# Minibinder variants against an Immunity 26/phosphotriesterase HocA family protein

Target, an Immunity 26/phosphotriesterase HocA family protein: MPLQRMKGQRRQHEVGDVFALQLDDSSYRFGRIVKIGESGPQGRFPGGILAYIYDVSSSAPEPDLTSLMPDRLLLPPFFTMNWVWQKGYFRTVAHEELEASHLLKQHCFYDASTEGYVDENDNIIPERVEPCGWFALTNFEHFQHELDEALAGRPVHGAYARNSSEPPGAS

Starting binder: MLSEETVRKYFFFAFAGIKTKEDVEKGLAMVAEKEGLKKLQEMTPEELADLFSKYADDEEFVAKVLQ

Backbone model:
Amino acid sequence: MPLQRMKGQRRQHEVGDVFALQLDDSSYRFGRIVKIGESGPQGRFPGGILAYIYDVSSSAPEPDLTSLMPDRLLLPPFFTMNWVWQKGYFRTVAHEELEASHLLKQHCFYDASTEGYVDENDNIIPERVEPCGWFALTNFEHFQHELDEALAGRPVHGAYARNSSEPPGAS
Amino acid sequence: MLSEETVRKYFFFAFAGIKTKEDVEKGLAMVAEKEGLKKLQEMTPEELADLFSKYADDEEFVAKVLQ
């Protein structure tokens, strides 16, 4: 089910922003910004947004913020960009100061350039930890596909979700 | 001026969640040929990140990479 476009937003994003996605006229899901890539030459990708999407539905674009916890992720953590808000696929609707209880204890991403696993700061993780996302931007068409798979109750983890016989980063 | 390594890292970050390492390397070669590697190295980090995100969201470009 393709996401509906809401009114676009031009805003400076903040860690702790809570955003809505609209599946249909009376069906919403929510996400949280947990990290934004630093500007300058030491940044890994300036303006890159690390976000969670929750398996928490509502008939309105107002979330129950207390339900947005890391044990309720609908998708692995993923990186996205500002234009998704500008086009109206995401819309910030609330803000909470980010606290440790909002976060997975360990982030894990597959890095295709090294064929290994890293955390959100490019620190090497010796083995895969679930949920495992891509150390890369998720383009919108890919995001839409993964969202549809998750909403249908199908596995949404990277190469496993695409029926690869070999998981990403397996030696 | 950005190093080639930095340009490559930014491209991989923008593109790699979709496809194999080999596909991403092909995509980088195609972008470098079209834009010019020296031109990419002369961009600011923010300009380069924005450019690469646009390529990653360009369905026609992505389809050509995957052929």

All structures and outcomes described here were computed, and none was confirmed by experiment.

Trial 1. F13Y changed a residue in binder helix 1 that rested against target F45, F79, F135, A136 and L137 and shared a backbone hydrogen bond with L137. With this mutation, the binder was predicted to bind worse than the starting design, which remained the parent sequence. The variant could not be placed reliably on the target, so its contacts were unknown. The added hydroxyl may have been costly to bury among mostly nonpolar residues.

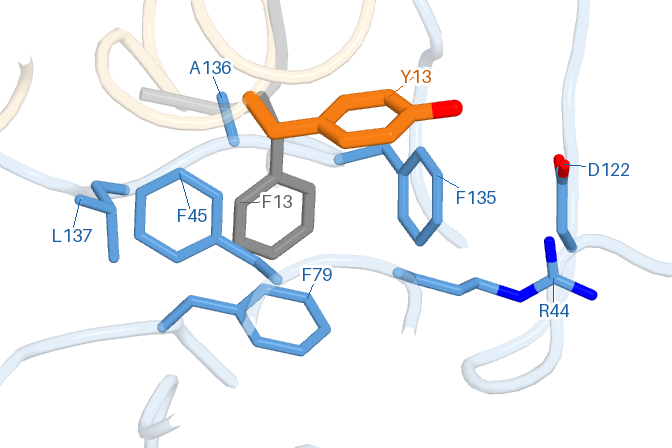
F13Y laid onto the starting pose near target F45, F79, F135 and L137, with the old side chain gray, the new one orange and target residues blue. The close-ups each come from a single predicted structure, whose polar contacts are dashed; the text follows the consensus of the predictions, so the two can differ.

Trial 2. Y10T/F13M/D57A replaced the same phenylalanine and two other binder residues. Y10, in helix 1, had touched target R44, F45 and P46 and hydrogen-bonded to the G43 backbone. D57, in helix 4, had hydrogen-bonded to target W83 and the F140 backbone. Affinity was predicted to decrease, and the parent sequence was kept. No dependable binding geometry emerged. Removing two aromatic rings plausibly cost nonpolar contact, but no single mutation could be blamed.

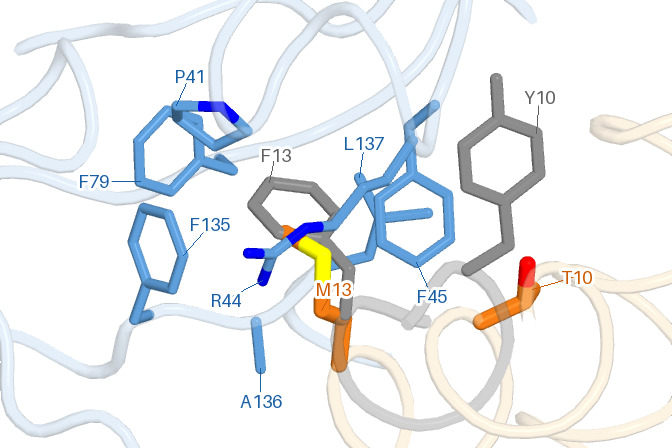
F13M and Y10T with target P41, R44, F45, F79 and F135.

Trial 3. A14L/K21L/D57I altered three binder helices. A14 had touched target F45, K21 had hydrogen-bonded to the target S113 backbone, and D57 had bonded to target W83 and F140. The combination was a predicted loss for binding and was dropped. Its position on the target was uncertain, leaving the cause open, although leucine and isoleucine could not have supplied the side-chain hydrogen bonds of lysine and aspartate.

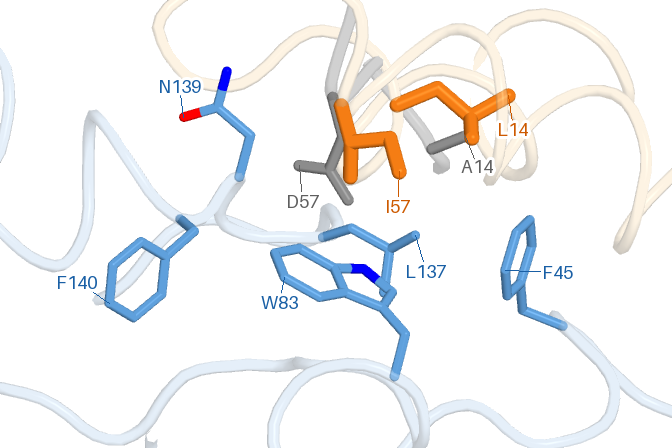
D57I and A14L laid onto the starting pose near target F45, W83 and F140.

Trial 4. F12H/F13Y/I18V changed binder F12, which lay against target S113, F13 in its nonpolar site, and the loop residue I18, which touched target N139. The variant was expected to fall short of the parent sequence and was not kept. The model gave no trustworthy placement. F13Y had been unfavorable alone and may have contributed, while the effects of the other two mutations were unresolved.

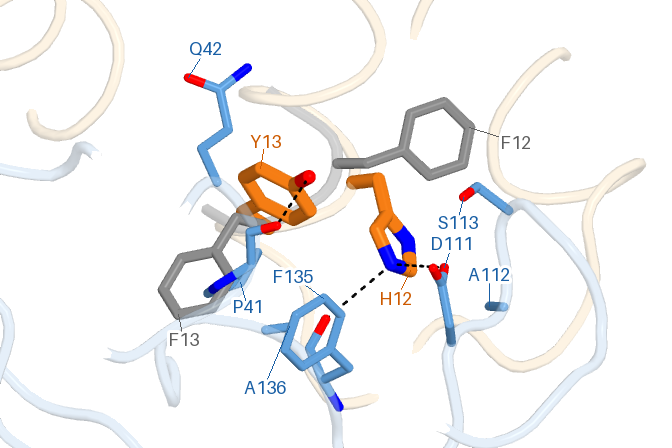
F13Y and F12H with target P41, A112, S113 and F135.

Trial 5. I18G/P45E/S53V removed the binder loop side chain that touched target N139 and changed two helix 4 residues, P45 beside target G40 and S53 beside target M81. Engineered into the parent sequence, these mutations greatly tightened predicted binding, and all three were carried forward. Binder G18 only grazed target W134, E45 hydrogen-bonded to the target G40 backbone, and V53 met target F45 and M81. Binder Y10 lost its bond to target G43. The new hydrogen bond, added nonpolar contact or a more flexible loop could each have helped, but none was tested alone.

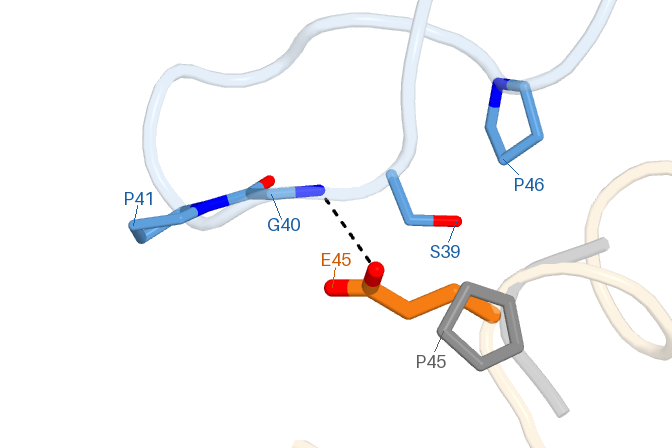
P45E with target S39, G40, P41 and P46.

Trial 6. E45H replaced the binder glutamate that had bonded to the target G40 backbone. The variant behaved as an improved binder in the prediction and became the parent sequence. H45 hydrogen-bonded to target Q42 instead. Binder K9 gained contact with target D122, and binder Y10 traded contact with target P46 for a bond to the P41 backbone. Histidine may have suited this target loop better, either directly or through these neighboring adjustments.

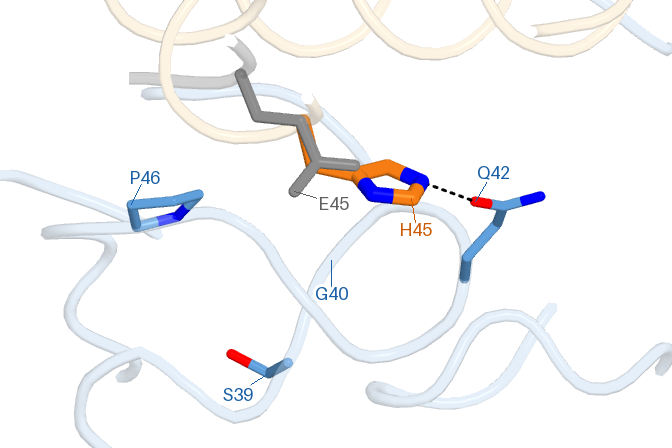
E45H with target S39, G40, Q42 and P46.

Trial 7. G17H added a side chain to a binder loop residue whose backbone had hydrogen-bonded to target N139. The binder was predicted to bind better, and the mutation joined the parent sequence. H17 lay against target W134, T138 and H142 and hydrogen-bonded to T138 and E146. Elsewhere, binder K21 gained a bond to the target S113 backbone as binder R8 lost one, and binder K9 lost a salt bridge to target D111. The imidazole probably helped by offering both a flat ring and polar nitrogens to a mixed aromatic and polar patch.

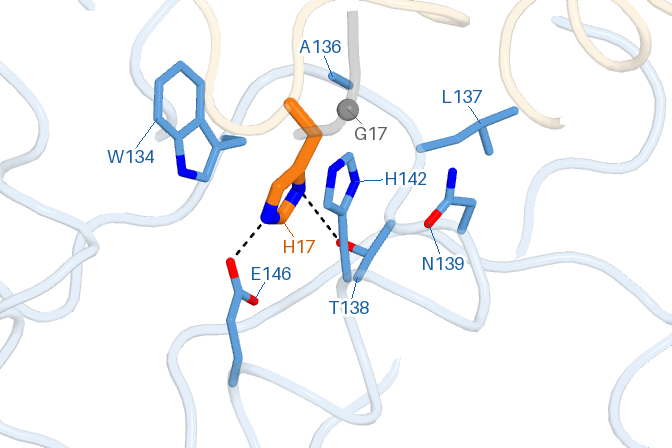
G17H with target W134, T138, N139, H142 and E146.

Trial 8. F12M exchanged the binder ring that covered target A112 and S113 for a flexible chain. Predicted affinity decreased sharply, so F12 stayed. M12 touched target S113 and F135, while binder K9 lost its salt bridge to target D122, and binder Y10 and F13 lost contact with target P41 and G40, respectively. The rigid ring may have helped seat this whole stretch of helix 1.

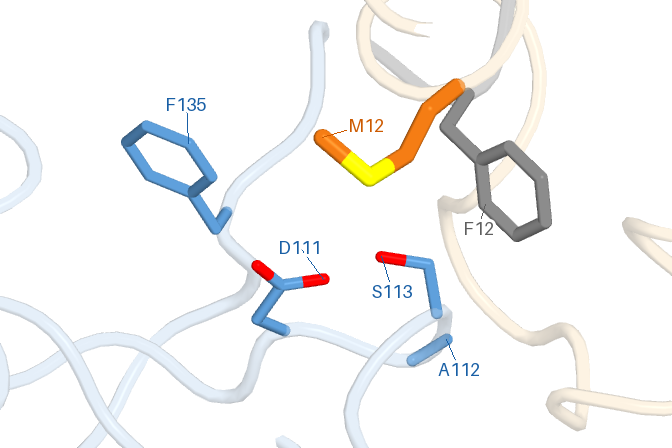
F12M with target D111, A112, S113 and F135.

Trial 9. H17A shortened the binder residue that touched target W134, T138 and H142 and bonded to T138 and E146. This was a computed loss for binding, and histidine was retained. A17 still reached target W134 and H142 but made neither hydrogen bond, and binder K21 let go of target S113. The result suggested that the polar contacts were part of histidine's value.

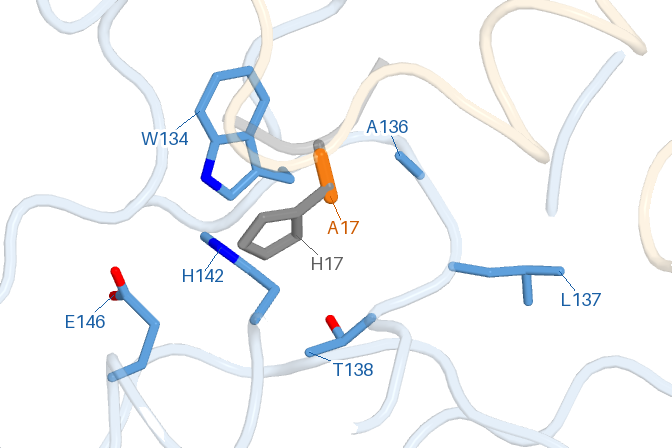
H17A with target W134, T138, H142 and E146.

Trial 10. Y10M/H17V/E46D changed that histidine again, along with binder Y10, which rested on target P41, F45 and P46, and binder E46, which also touched target P46. The variant was expected to fall far short of the parent sequence and was set aside. The binder shifted on the target. M10 only brushed target P46, V17 touched target T138 and H142 without hydrogen bonds, and D46 bonded to target S39. Weaker contact at two separate patches may have allowed the movement.

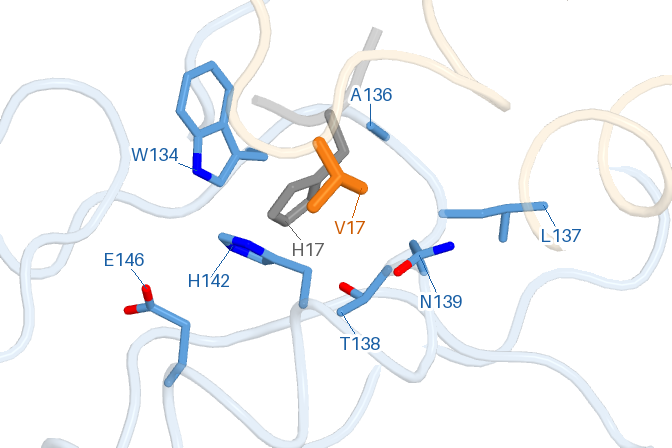
H17V with target W134, T138, H142 and E146.

Trial 11. Y10M alone replaced the binder ring lying on target P41, F45 and P46. The mutation greatly loosened modelled binding and was not adopted. The binder shifted again, leaving M10 in marginal contact with target R44, and binder H17 lost its bond to target E146. This one change was thus enough for a large predicted loss. Aromatic rings stack well on proline and phenylalanine, so Y10 probably helped fix the binder's orientation.

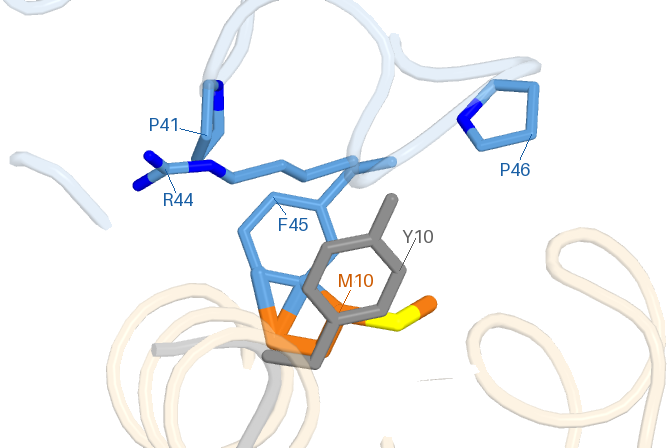
Y10M with target P41, R44, F45 and P46.

Trial 12. E59D shortened an acidic side chain in binder helix 5 that sat near the similarly charged target E141. In the prediction, the variant behaved about the same as the parent sequence, which was kept. D59 had no consistent target contact, and binder V53 gained contact with target F45. Any repulsion relieved was apparently too weak to matter.

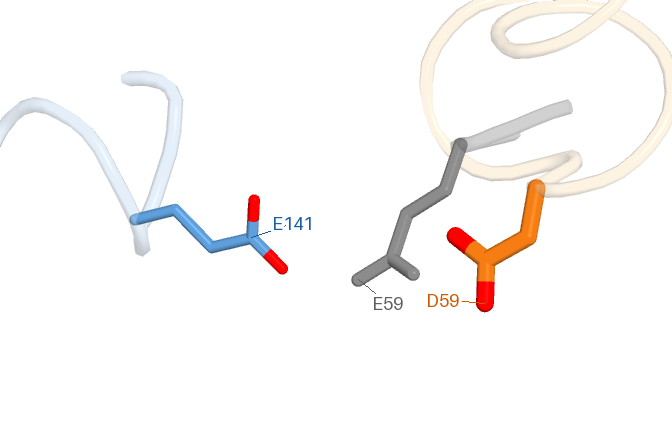
E59D with target E141.

Trial 13. F13I put a branched aliphatic residue where the binder ring now contacted target G40, P41, F45, F79, F135, A136 and L137. The binder was predicted to bind worse, and F13 stayed. I13 kept the backbone hydrogen bond to target L137, but its packing was reduced to target P41 and F45. Isoleucine seemed too short to fill the site as far as target F79 and F135.

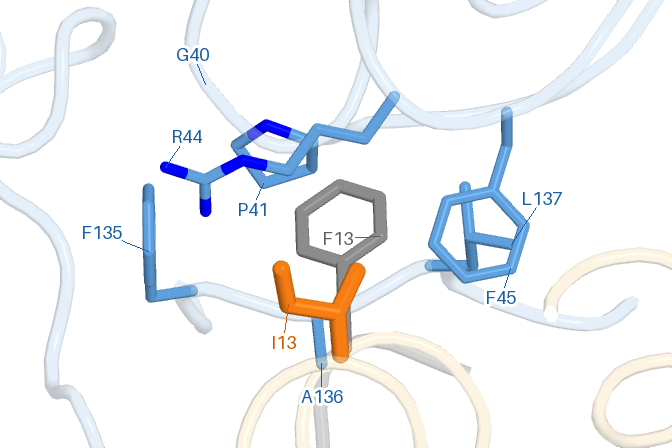
F13I with target P41, F45, F135, A136 and L137.

Trial 14. A16L enlarged a binder loop residue that lightly touched target A112, W134 and A136. Computed affinity fell steeply, and the mutation was dropped. L16 pressed more closely on all three, but its neighbors rearranged. Binder H17 exchanged its bond to target E146 for bonds to H142 and the L137 backbone, and binder K21 left target S113 for a salt bridge with E115. The extra bulk probably displaced interactions worth more than those it created.

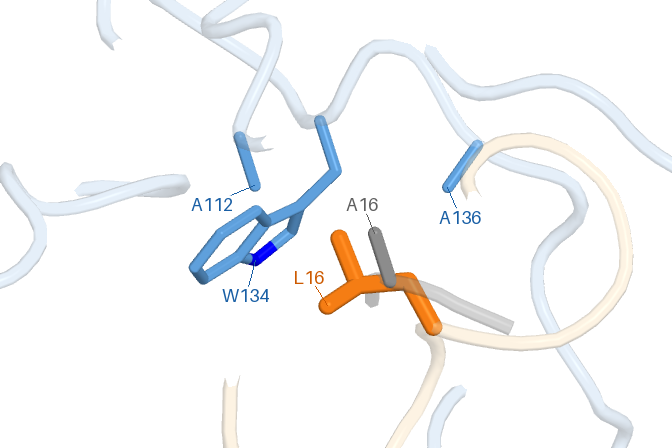
A16L with target A112, W134 and A136.

Trial 15. F13W placed a larger ring at the binder position surrounded by target G40, P41, F45, F79 and F135 through L137. It was a predicted loss for binding, leaving the parent sequence unchanged. W13 kept all of phenylalanine's partners and its backbone hydrogen bond, so its own contacts did not explain the result. Binder K9 lost its salt bridge to target D122 and binder Y10 lost target P41, perhaps because the indole nudged helix 1.

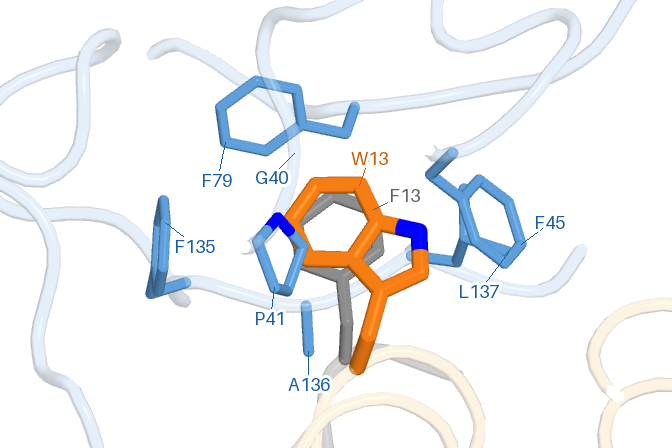
F13W with target G40, P41, F45, F79, F135 and L137.

Trial 16. A16M introduced a long, unbranched side chain where the binder alanine skimmed target A112, W134 and A136. The variant was expected to bind less well than the parent sequence and was not kept. M16 settled against target A112 alone, and binder H17 lost its hydrogen bonds to target T138 and E146. As with leucine, a larger residue appeared to disturb the adjacent histidine.

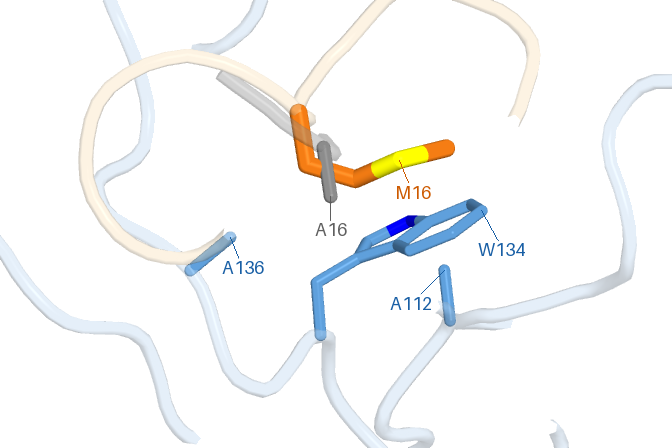
A16M with target A112, W134 and A136.

Trial 17. A16S added a hydroxyl to the same binder alanine beside target A112, W134 and A136. The mutation roughly preserved predicted binding, and the parent sequence stood. S16 made only light contact with those residues and target F135, and binder H17 kept its hydrogen bonds. Size therefore seemed to matter more than polarity at this position.

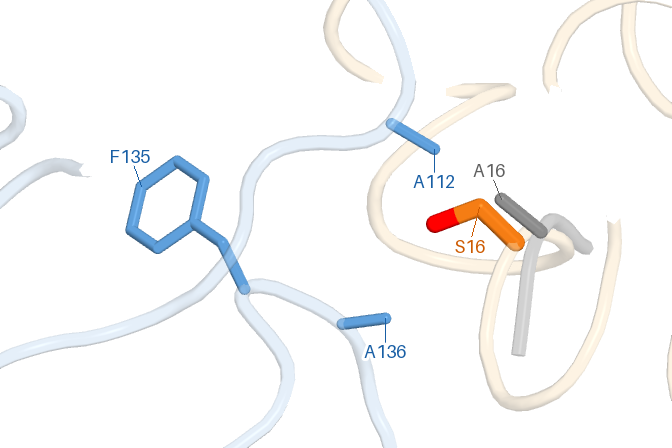
A16S with target A112, F135 and A136.

The best design was the trial 7 variant, which differed from the start by G17H/I18G/P45H/S53V and was predicted to bind far better.

Final binder: MLSEETVRKYFFFAFAHGKTKEDVEKGLAMVAEKEGLKKLQEMTHEELADLFVKYADDEEFVAKVLQ

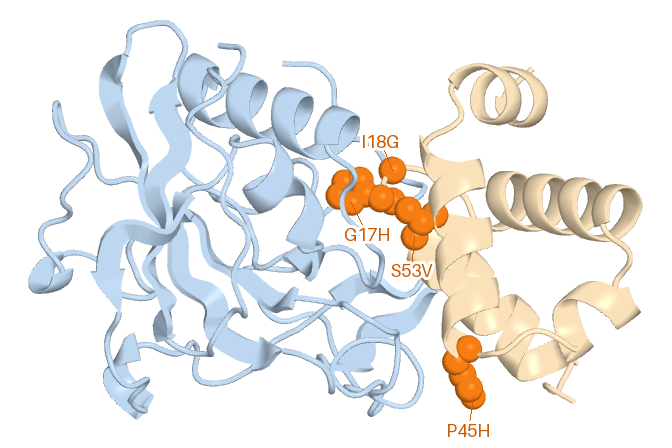
The final complex, with the target pale blue, the binder pale orange and the side chains that differ from the start as orange spheres.

The predictions favored an aromatic face on binder helix 1, with Y10 on target P41, F45 and P46, F12 over target A112 and S113, and F13 among target F45, F79, F135 and L137. In the following loop, they favored a small residue at 16, alanine or serine, beside a histidine at 17 that could pack against target W134 and hydrogen-bond to T138 and E146. Binder K9 and K21 added polar contacts to target D122 and S113, though neither was varied alone. Histidine was preferred to glutamate at binder position 45, although it held no steady contact in the final complex, and G18 and V53 were supported only as part of a combination.

The changes to avoid, according to the predictions, were methionine at binder position 10 or 12, a smaller, larger or hydroxylated substitute for F13, bulk at 16, and loss of the hydrogen-bonding ring at 17.